# An antibody Fv against a bacterial STAS-like domain-containing protein

The starting design was an antibody Fv that sat against loops of a bacterial STAS-like domain-containing protein.

Target sequence: MTQSRVSVAKDFSKYPAGRFIADGPASGEEFRERFLLPALRNNNSLIIELDGTRGYGSSFLEEAFGGAVREGFGPDFVRESIELVTDDESLKEEIYDYIDHGANPE

Starting design: VH: QITLKESGPTLVKPTQTLTLTCTVSGFSVAKHEMHWIRQPPGKALEWLGVILVSGGAKYNAAFMSRLTITKDNSKNQVVLTMNNMDPVDTATYYCARLDGDDDADDYWGQGTLVTVSS VL: DIQMTQSPSSLSASVGDRVTITCKASQDVDKYLAWYQQKPGKAPKLLIYDASSRYTGVPDRFSGSGYGTDFTFTISSLQPEDIATYFCQQDLKLPWTFGQGTKLEIK

Structure prediction before any mutation:
Amino acid sequence: MTQSRVSVAKDFSKYPAGRFIADGPASGEEFRERFLLPALRNNNSLIIELDGTRGYGSSFLEEAFGGAVREGFGPDFVRESIELVTDDESLKEEIYDYIDHGANPE
Amino acid sequence: QITLKESGPTLVKPTQTLTLTCTVSGFSVAKHEMHWIRQPPGKALEWLGVILVSGGAKYNAAFMSRLTITKDNSKNQVVLTMNNMDPVDTATYYCARLDGDDDADDYWGQGTLVTVSS
Amino acid sequence: DIQMTQSPSSLSASVGDRVTITCKASQDVDKYLAWYQQKPGKAPKLLIYDASSRYTGVPDRFSGSGYGTDFTFTISSLQPEDIATYFCQQDLKLPWTFGQGTKLEIK
Repeated sequence: MTQSRVSVAKDFSKYPAGRFIADGPASGEEFRERFLLPALRNNNSLIIELDGTRGYGSSFLEEAFGGAVREGFGPDFVRESIELVTDDESLKEEIYDYIDHGANPE
Repeated sequence: QITLKESGPTLVKPTQTLTLTCTVSGFSVAKHEMHWIRQPPGKALEWLGVILVSGGAKYNAAFMSRLTITKDNSKNQVVLTMNNMDPVDTATYYCARLDGDDDADDYWGQGTLVTVSS
Repeated sequence: DIQMTQSPSSLSASVGDRVTITCKASQDVDKYLAWYQQKPGKAPKLLIYDASSRYTGVPDRFSGSGYGTDFTFTISSLQPEDIATYFCQQDLKLPWTFGQGTKLEIK
């Protein structure tokens, strides 16, 4: 299968929080390592359902998605490898911005 | 049929360690977050903590120093351990699956009263 | 932690009365406020989630409203089986926190 699906709320945490695994469970680094990097490394596409959580902090999102770029994947490849599913268009734009600036975060 | 059942001692002496087991049937604890919540007699519910799908746990800071939540996916059980029990810890202890989306299923165990007394 | 302050602490009403209970959060909890019914010796039962959404199987005499910090729970026409304690709960942030409860009695 070249495509998989993950729900952040149902498969990971309803309360994603923190940047690094050292900050506690359900961090951006943990999401990246468990779901995003395996898909990128196997050249699979990943559908990411974002609704149903109690929100996302900027540190979580930047580490999960911008951190994928820092792991050596080009921003365009990361963008093309994921499909973001949410009713919140500004959340999509924020995530795409983190991907585009992953090598040099703000 | 989904059931959650808390089991363990109903009487504990001060300073002892409480261990409660939530035995689940009808769904897999490997795929859902599981919560422990207690209620002192006549008082508000208190959230103790949650064990995540990953096996990591988050705790209420008020109990964090003496509280451990673990799970055994093969037995479909979630375990609460609370050290250094005190009479103020007398409460009914519940395990629960509380998913919280708009089709959320709200499943509570029946609860077990734990009395901490000499 | 987000404190939930509920009022009144107890309430006595007649069958058929409209009953109103309020809950105030110490911080903005958006819509993420639930109402529970609890009878003696039983686990809480969820009635309302997301401030105003009725849980499956809950009669429509139960309703909720509010946003942010101020929330209201209403029973439009009190029935004898509604004798219970009612709690609010925020689930925006961990730790979850609960109101002290309103004990509802029939006079």

Binder residues are marked VH or VL, and numbering is sequential along each chain. In CDR-L3, VL Asp91 formed a salt bridge with target Arg54 and used its backbone to hydrogen-bond to target Tyr15 and Arg54. VL Tyr32 and Leu92 lay against that arginine, while VL Leu94 rested on the target tyrosine and VL Trp96 hydrogen-bonded to it. In CDR-H2, VH Leu52 and Lys58 met target Pro25, and the lysine also hydrogen-bonded to the backbone of target Tyr15.

All structures and outcomes here came from prediction, and no affinity was measured. Each candidate was made from, and compared with, the parent sequence, meaning the best design up to that point.

## Around target Arg54 and Pro25

Combining VH Gly56 to Arg with VL Tyr32 to Leu made the modelled interaction much weaker. The CDR-H2 glycine had grazed target Pro25, and the CDR-L1 tyrosine had lain against target Arg54. The candidate could not be placed reliably. Crowding from the new arginine or loss of the aromatic face could have been responsible, but the two were not separated.

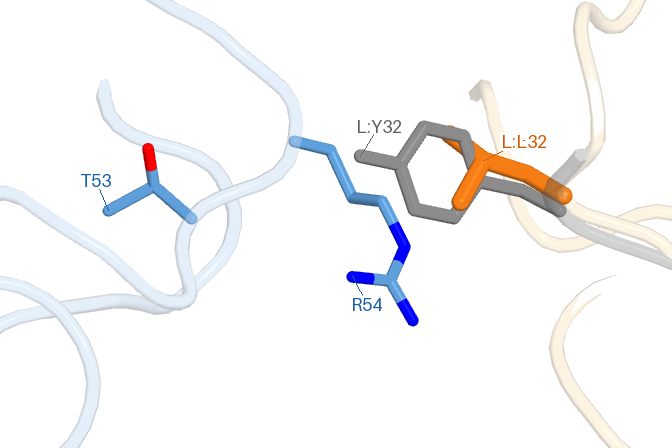
VL Tyr32 to Leu, laid onto the parent's pose, with the old side chain in gray, the new one in orange and target Thr53 and Arg54 in blue. The close-ups each come from a single predicted structure, whose polar contacts are dashed; the text counts only contacts that most of the models share.

VH Lys58 to Met with VL Asp91 to Gln was predicted to be strongly deleterious, and no dependable pose emerged. Methionine cannot donate lysine's hydrogen bond to the target Tyr15 backbone, and glutamine lacks the negative charge that had paired with target Arg54. This candidate alone could not show which loss mattered.

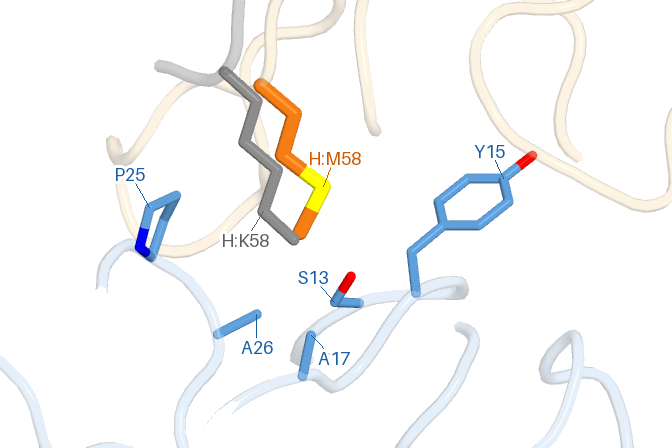
VH Lys58 to Met beside target Tyr15, Pro25 and Ala26.

When VH Lys58 to Met came with VL Leu92 to Asp, the pair was predicted to be neutral. Methionine kept the packing against target Pro25 without the hydrogen bond. The aspartate only brushed target Tyr15 and Arg54, where leucine had rested on the arginine. Tolerance of methionine here pointed to VL Asp91 to Gln as the likelier problem in the previous candidate. The parent sequence stayed unchanged.

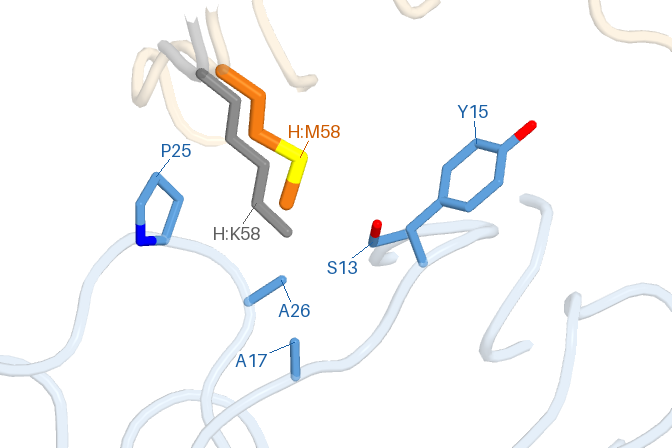
VH Lys58 to Met with target Ser13, Tyr15, Ala17, Pro25 and Ala26.

VH Lys58 to Leu, alone, left the candidate less likely to bind, by the model. Its placement was too uncertain to show what replaced the lysine's contacts with target Tyr15 and Pro25. Methionine had also lacked the hydrogen bond, so leucine's branched shape may have fitted this surface less well than a flexible, unbranched chain.

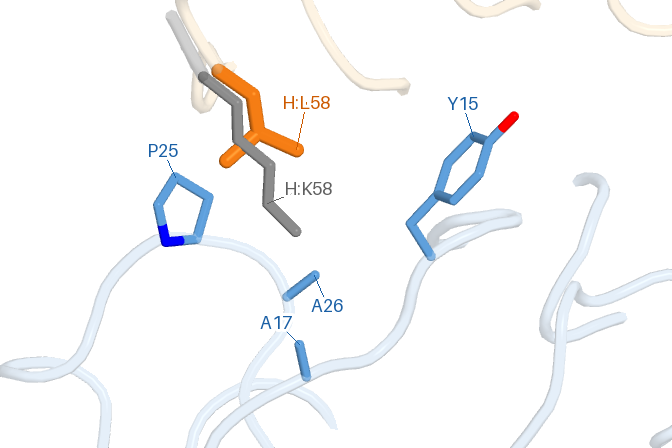
VH Lys58 to Leu near target Tyr15, Ala17, Pro25 and Ala26.

VH Leu52 to Val was predicted to be tolerated, with no real gain, and was not carried forward. The shorter side chain traded packing against target Pro25 for glancing contact with target Phe12, Ser13 and Pro25. Meanwhile, VH Glu33 in CDR-H1 gained a hydrogen bond to the backbone of target Lys14, which may have offset the looser fit.

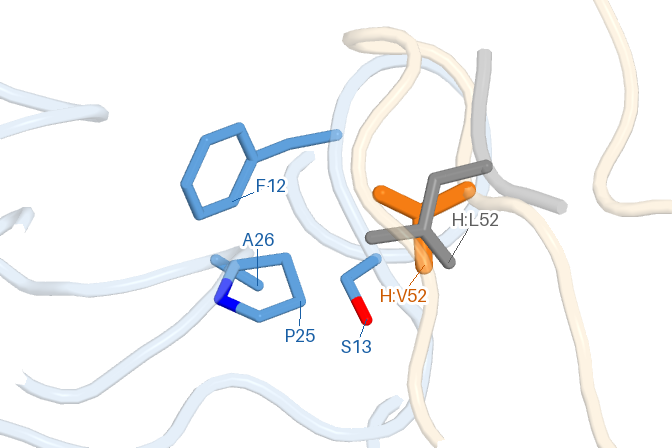
VH Leu52 to Val with target Phe12, Ser13, Pro25 and Ala26.

## CDR-H3 and CDR-L3

With VH Gly100 to Asp and VL Trp96 to Phe, the modelled interaction got far weaker, and the pose was unresolved. The CDR-H3 glycine had made no consistent target contact, whereas the tryptophan had hydrogen-bonded to target Tyr15. Phenylalanine has no ring NH to make that bond, though adding another acid to an already acidic CDR-H3 could also have contributed.

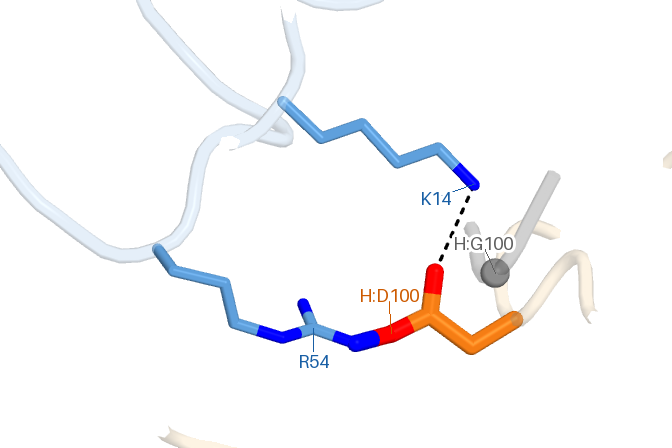
VH Gly100 to Asp near target Lys14 and Arg54.

Two CDR-L3 edits, VL Leu92 to Ala and VL Lys93 to Val, left the modelled interaction about as strong as before, and neither was kept. Alanine gave up leucine's packing against target Arg54 and merely skimmed it and target Tyr15. Valine, like the lysine it replaced, hardly reached that tyrosine. Again, the leucine's packing appeared dispensable.

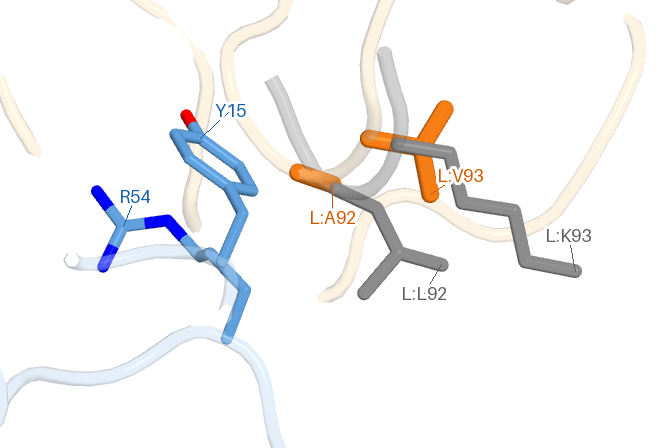
VL Leu92 to Ala and VL Lys93 to Val beside target Tyr15 and Arg54.

VH Gly100 to Leu was predicted to be beneficial, and this candidate became the parent sequence. Where glycine had had no stable contact, leucine lightly touched target Lys14 and Arg54, while VH Leu52 lost its packing against target Pro25. These contacts did not readily explain the gain. One possibility is that replacing a flexible glycine restricted CDR-H3 to a more suitable shape.

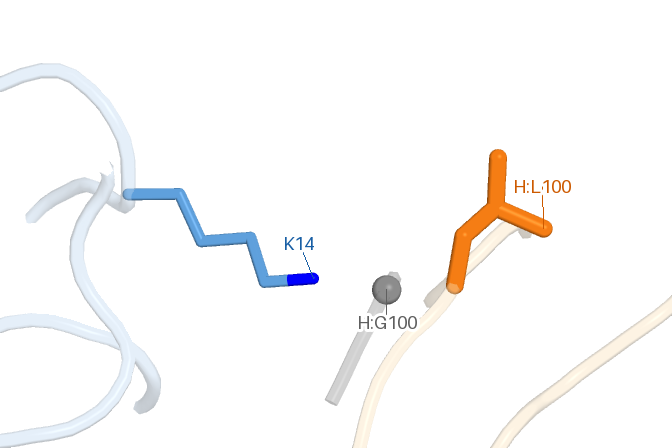
VH Gly100 to Leu next to target Lys14.

Pairing VH Asp101 to Glu with VL Leu92 to Val weakened the modelled interaction. The CDR-H3 aspartate had only grazed target Lys14, Gly52 and Arg54, and the longer glutamate formed a salt bridge with that lysine. Valine reduced the packing against target Arg54 to a light touch. An added salt bridge thus did not guarantee a better prediction, and the contacts left the cause unclear.

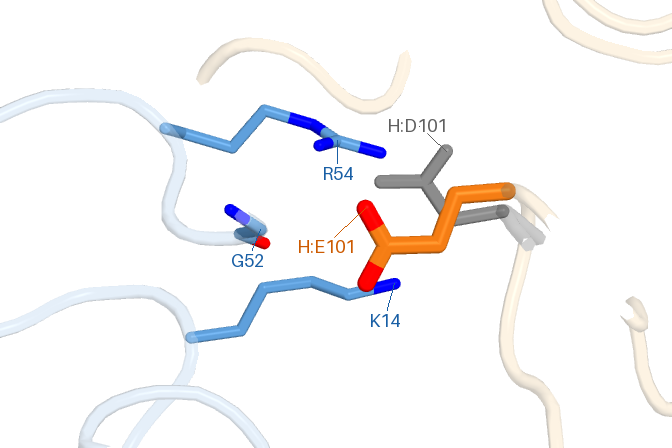
VH Asp101 to Glu with target Lys14, Gly52 and Arg54.

## CDR-H2 and the acidic residues of CDR-H3

A candidate carrying VH Lys58 to Ile and VH Asp101 to Glu was much less likely to bind, by the model. It gave no trustworthy pose. Isoleucine, like leucine earlier, put a branched chain where lysine had met target Tyr15 and Pro25, but the glutamate had also appeared in a weaker candidate, so either edit could have contributed.

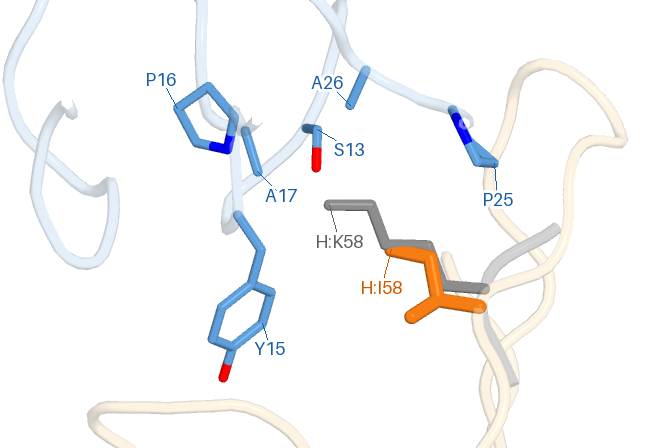
VH Lys58 to Ile near target Tyr15, Pro16, Pro25 and Ala26.

On its own, VH Asp99 to Tyr was predicted to be severely damaging. This CDR-H3 aspartate had formed a salt bridge with target Lys14, and with tyrosine there the Fv could not be positioned with confidence. A bulky, neutral ring probably made a poor substitute for a carboxylate facing a positive charge.

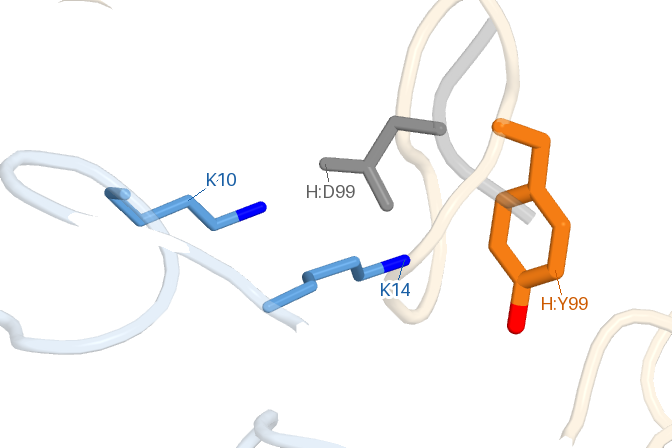
VH Asp99 to Tyr, laid onto the parent's pose, with target Lys10 and Lys14.

Together, VH Lys58 to Phe and VH Asp99 to Glu made the modelled interaction stronger, and both entered the parent sequence. Phenylalanine gave up the hydrogen bond to the target Tyr15 backbone but covered target Ala26 as well as Pro25. Glutamate preserved the salt bridge to target Lys14. A flat ring plausibly suited the nonpolar proline and alanine, although neither edit was tested alone.

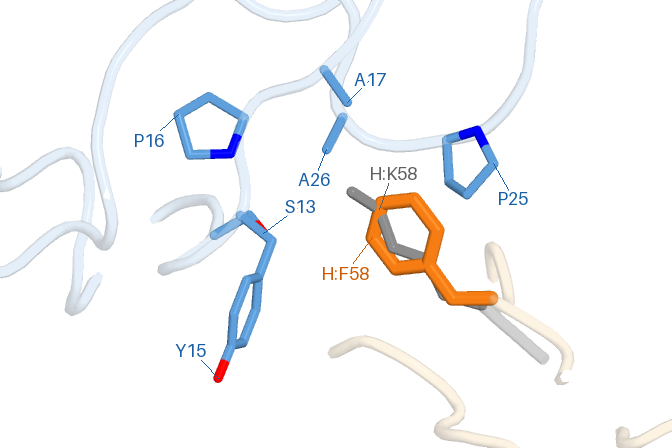
VH Lys58 to Phe beside target Tyr15, Pro16, Pro25 and Ala26.

VH Leu52 to Glu was predicted to be highly deleterious. Leucine had been in only marginal contact with target Pro25 and Ala26. Glutamate hydrogen-bonded to target Ser13 and the Lys14 backbone and pressed against target Ser13 and Tyr15, and VH Phe58 also gained packing against that tyrosine. However, VL Asp91 and Trp96 lost their hydrogen bonds to target Tyr15, and VH Asp103 lost a salt bridge to target Lys10. The new contacts seemed to have displaced more valuable ones.

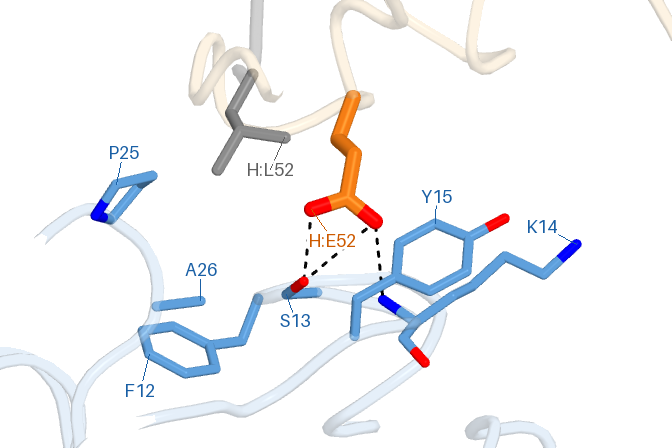
VH Leu52 to Glu with target Ser13, Lys14, Tyr15 and Pro25.

After VH Phe58 to Tyr, the design was less likely to bind, by the model. The ring still lay on target Pro25 but no longer packed against target Ala26, while VH Leu52 regained its packing against the proline. The added hydroxyl may have shifted the ring on this nonpolar patch.

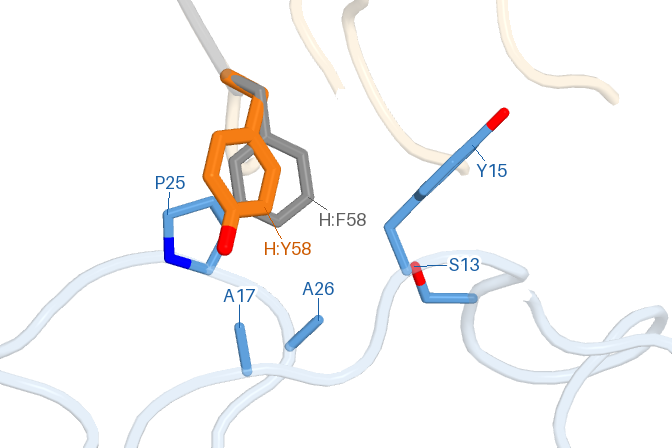
VH Phe58 to Tyr near target Tyr15, Pro25 and Ala26.

VH Gly56 to Ala plus VH Asp101 to Leu greatly weakened the modelled interaction and left no credible pose. In the parent sequence, the glycine lightly touched target Pro25, and the aspartate by now formed salt bridges with target Lys10 and Lys14. Leucine could supply neither bridge, though a methyl group at the glycine position might also have strained CDR-H2.

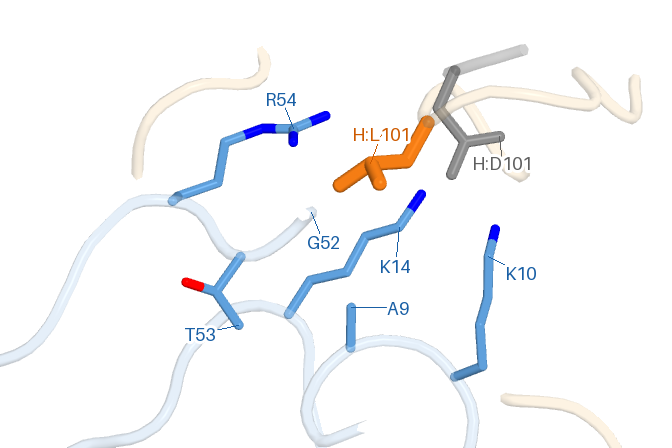
VH Asp101 to Leu, laid onto the parent's pose, near target Lys10, Lys14 and Arg54.

The combination of VH Asp101 to Tyr and VL Asp91 to Ile was predicted to be very damaging. It removed one acid facing target Lys10 and Lys14 and another facing target Arg54, and the complex could not be modelled reliably. Lost charge pairing was a likely cause, with each edit's share unknown.

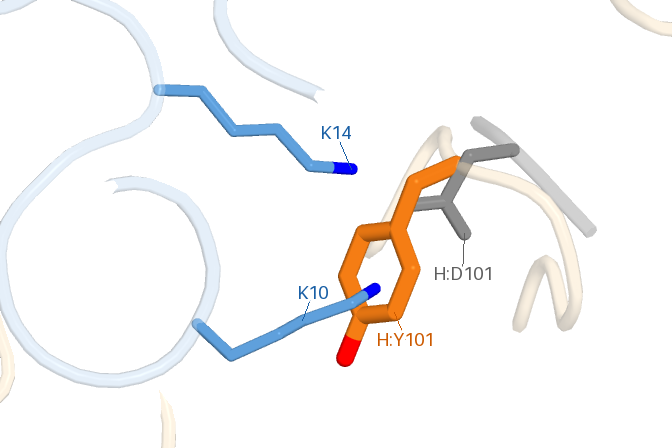
VH Asp101 to Tyr, laid onto the parent's pose, beside target Lys10 and Lys14.

VH Asp101 to Glu, this time alone, made the candidate far less likely to bind, by the model. Although the charge that had paired with target Lys10 and Lys14 remained, the pose became uncertain. Side-chain length therefore seemed to matter here, consistent with the losses in both earlier candidates containing this glutamate.

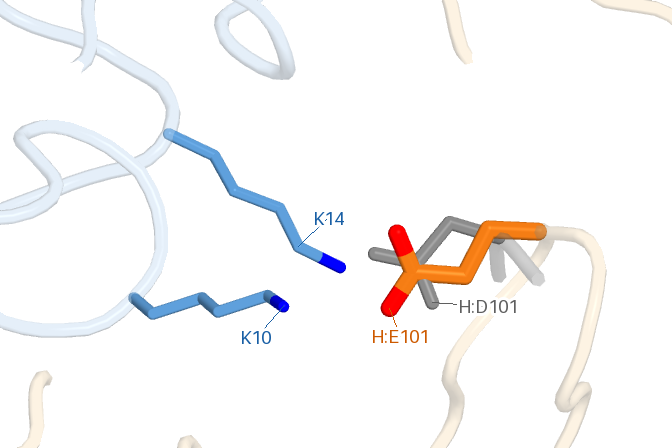
VH Asp101 to Glu with target Lys10 and Lys14.

VH Ser54 to Thr was predicted to be strongly advantageous and was kept. The CDR-H2 serine had only brushed target Glu30 and Arg34. Threonine packed against target Phe12 and Arg34, both in helices, and its backbone hydrogen-bonded to the arginine. Its extra methyl group probably filled space beside those side chains and helped seat the loop.

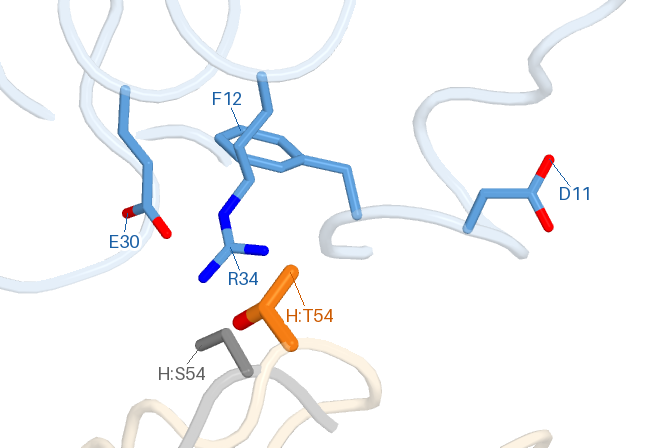
VH Ser54 to Thr near target Asp11, Phe12, Glu30 and Arg34.

## The whole interface

The best design overall carried VH Ser54 to Thr, Lys58 to Phe, Asp99 to Glu and Gly100 to Leu, with VL unchanged. Its modelled interaction was far stronger than the starting design's, and its interface was predicted with confidence. In this complex, the backbone of VH Leu100 hydrogen-bonded to target Arg54, VH Glu33 bonded to the target Lys14 backbone, and both VH Glu99 and Asp101 formed salt bridges with that lysine.

Final design: VH: QITLKESGPTLVKPTQTLTLTCTVSGFSVAKHEMHWIRQPPGKALEWLGVILVTGGAFYNAAFMSRLTITKDNSKNQVVLTMNNMDPVDTATYYCARLELDDDADDYWGQGTLVTVSS VL: DIQMTQSPSSLSASVGDRVTITCKASQDVDKYLAWYQQKPGKAPKLLIYDASSRYTGVPDRFSGSGYGTDFTFTISSLQPEDIATYFCQQDLKLPWTFGQGTKLEIK

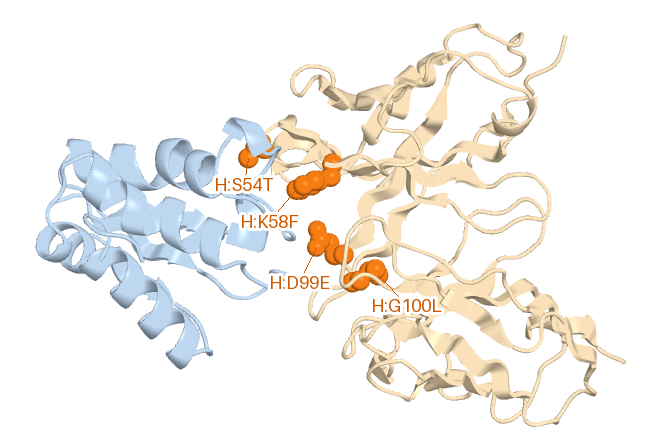
The whole final complex, with the target in pale blue, the binder in pale orange and side chains that differ from the start as orange spheres.

The predictions favored acids facing the target's basic residues: aspartate or glutamate at VH 99 and specifically aspartate at VH 101 for target Lys14, and probably aspartate at VL 91 for target Arg54. They also favored threonine at VH 54 against target Phe12 and Arg34, leucine over glycine at VH 100, and phenylalanine over tyrosine at VH 58 against target Pro25 and Ala26. VL Tyr32, Leu94 and Trp96 supplied packing and a hydrogen bond around target Arg54 and Tyr15, though their individual importance was not isolated. VL 92 accepted alanine or aspartate in paired edits, and VH 52 accepted valine.

The predictions argued against branched aliphatic side chains at VH 58, glutamate at VH 52, neutral replacements for the salt-bridging acids and, less certainly, anything larger than glycine at VH 56. They favored adding close packing while preserving the charge pairs and the VL hydrogen bonds to target Tyr15.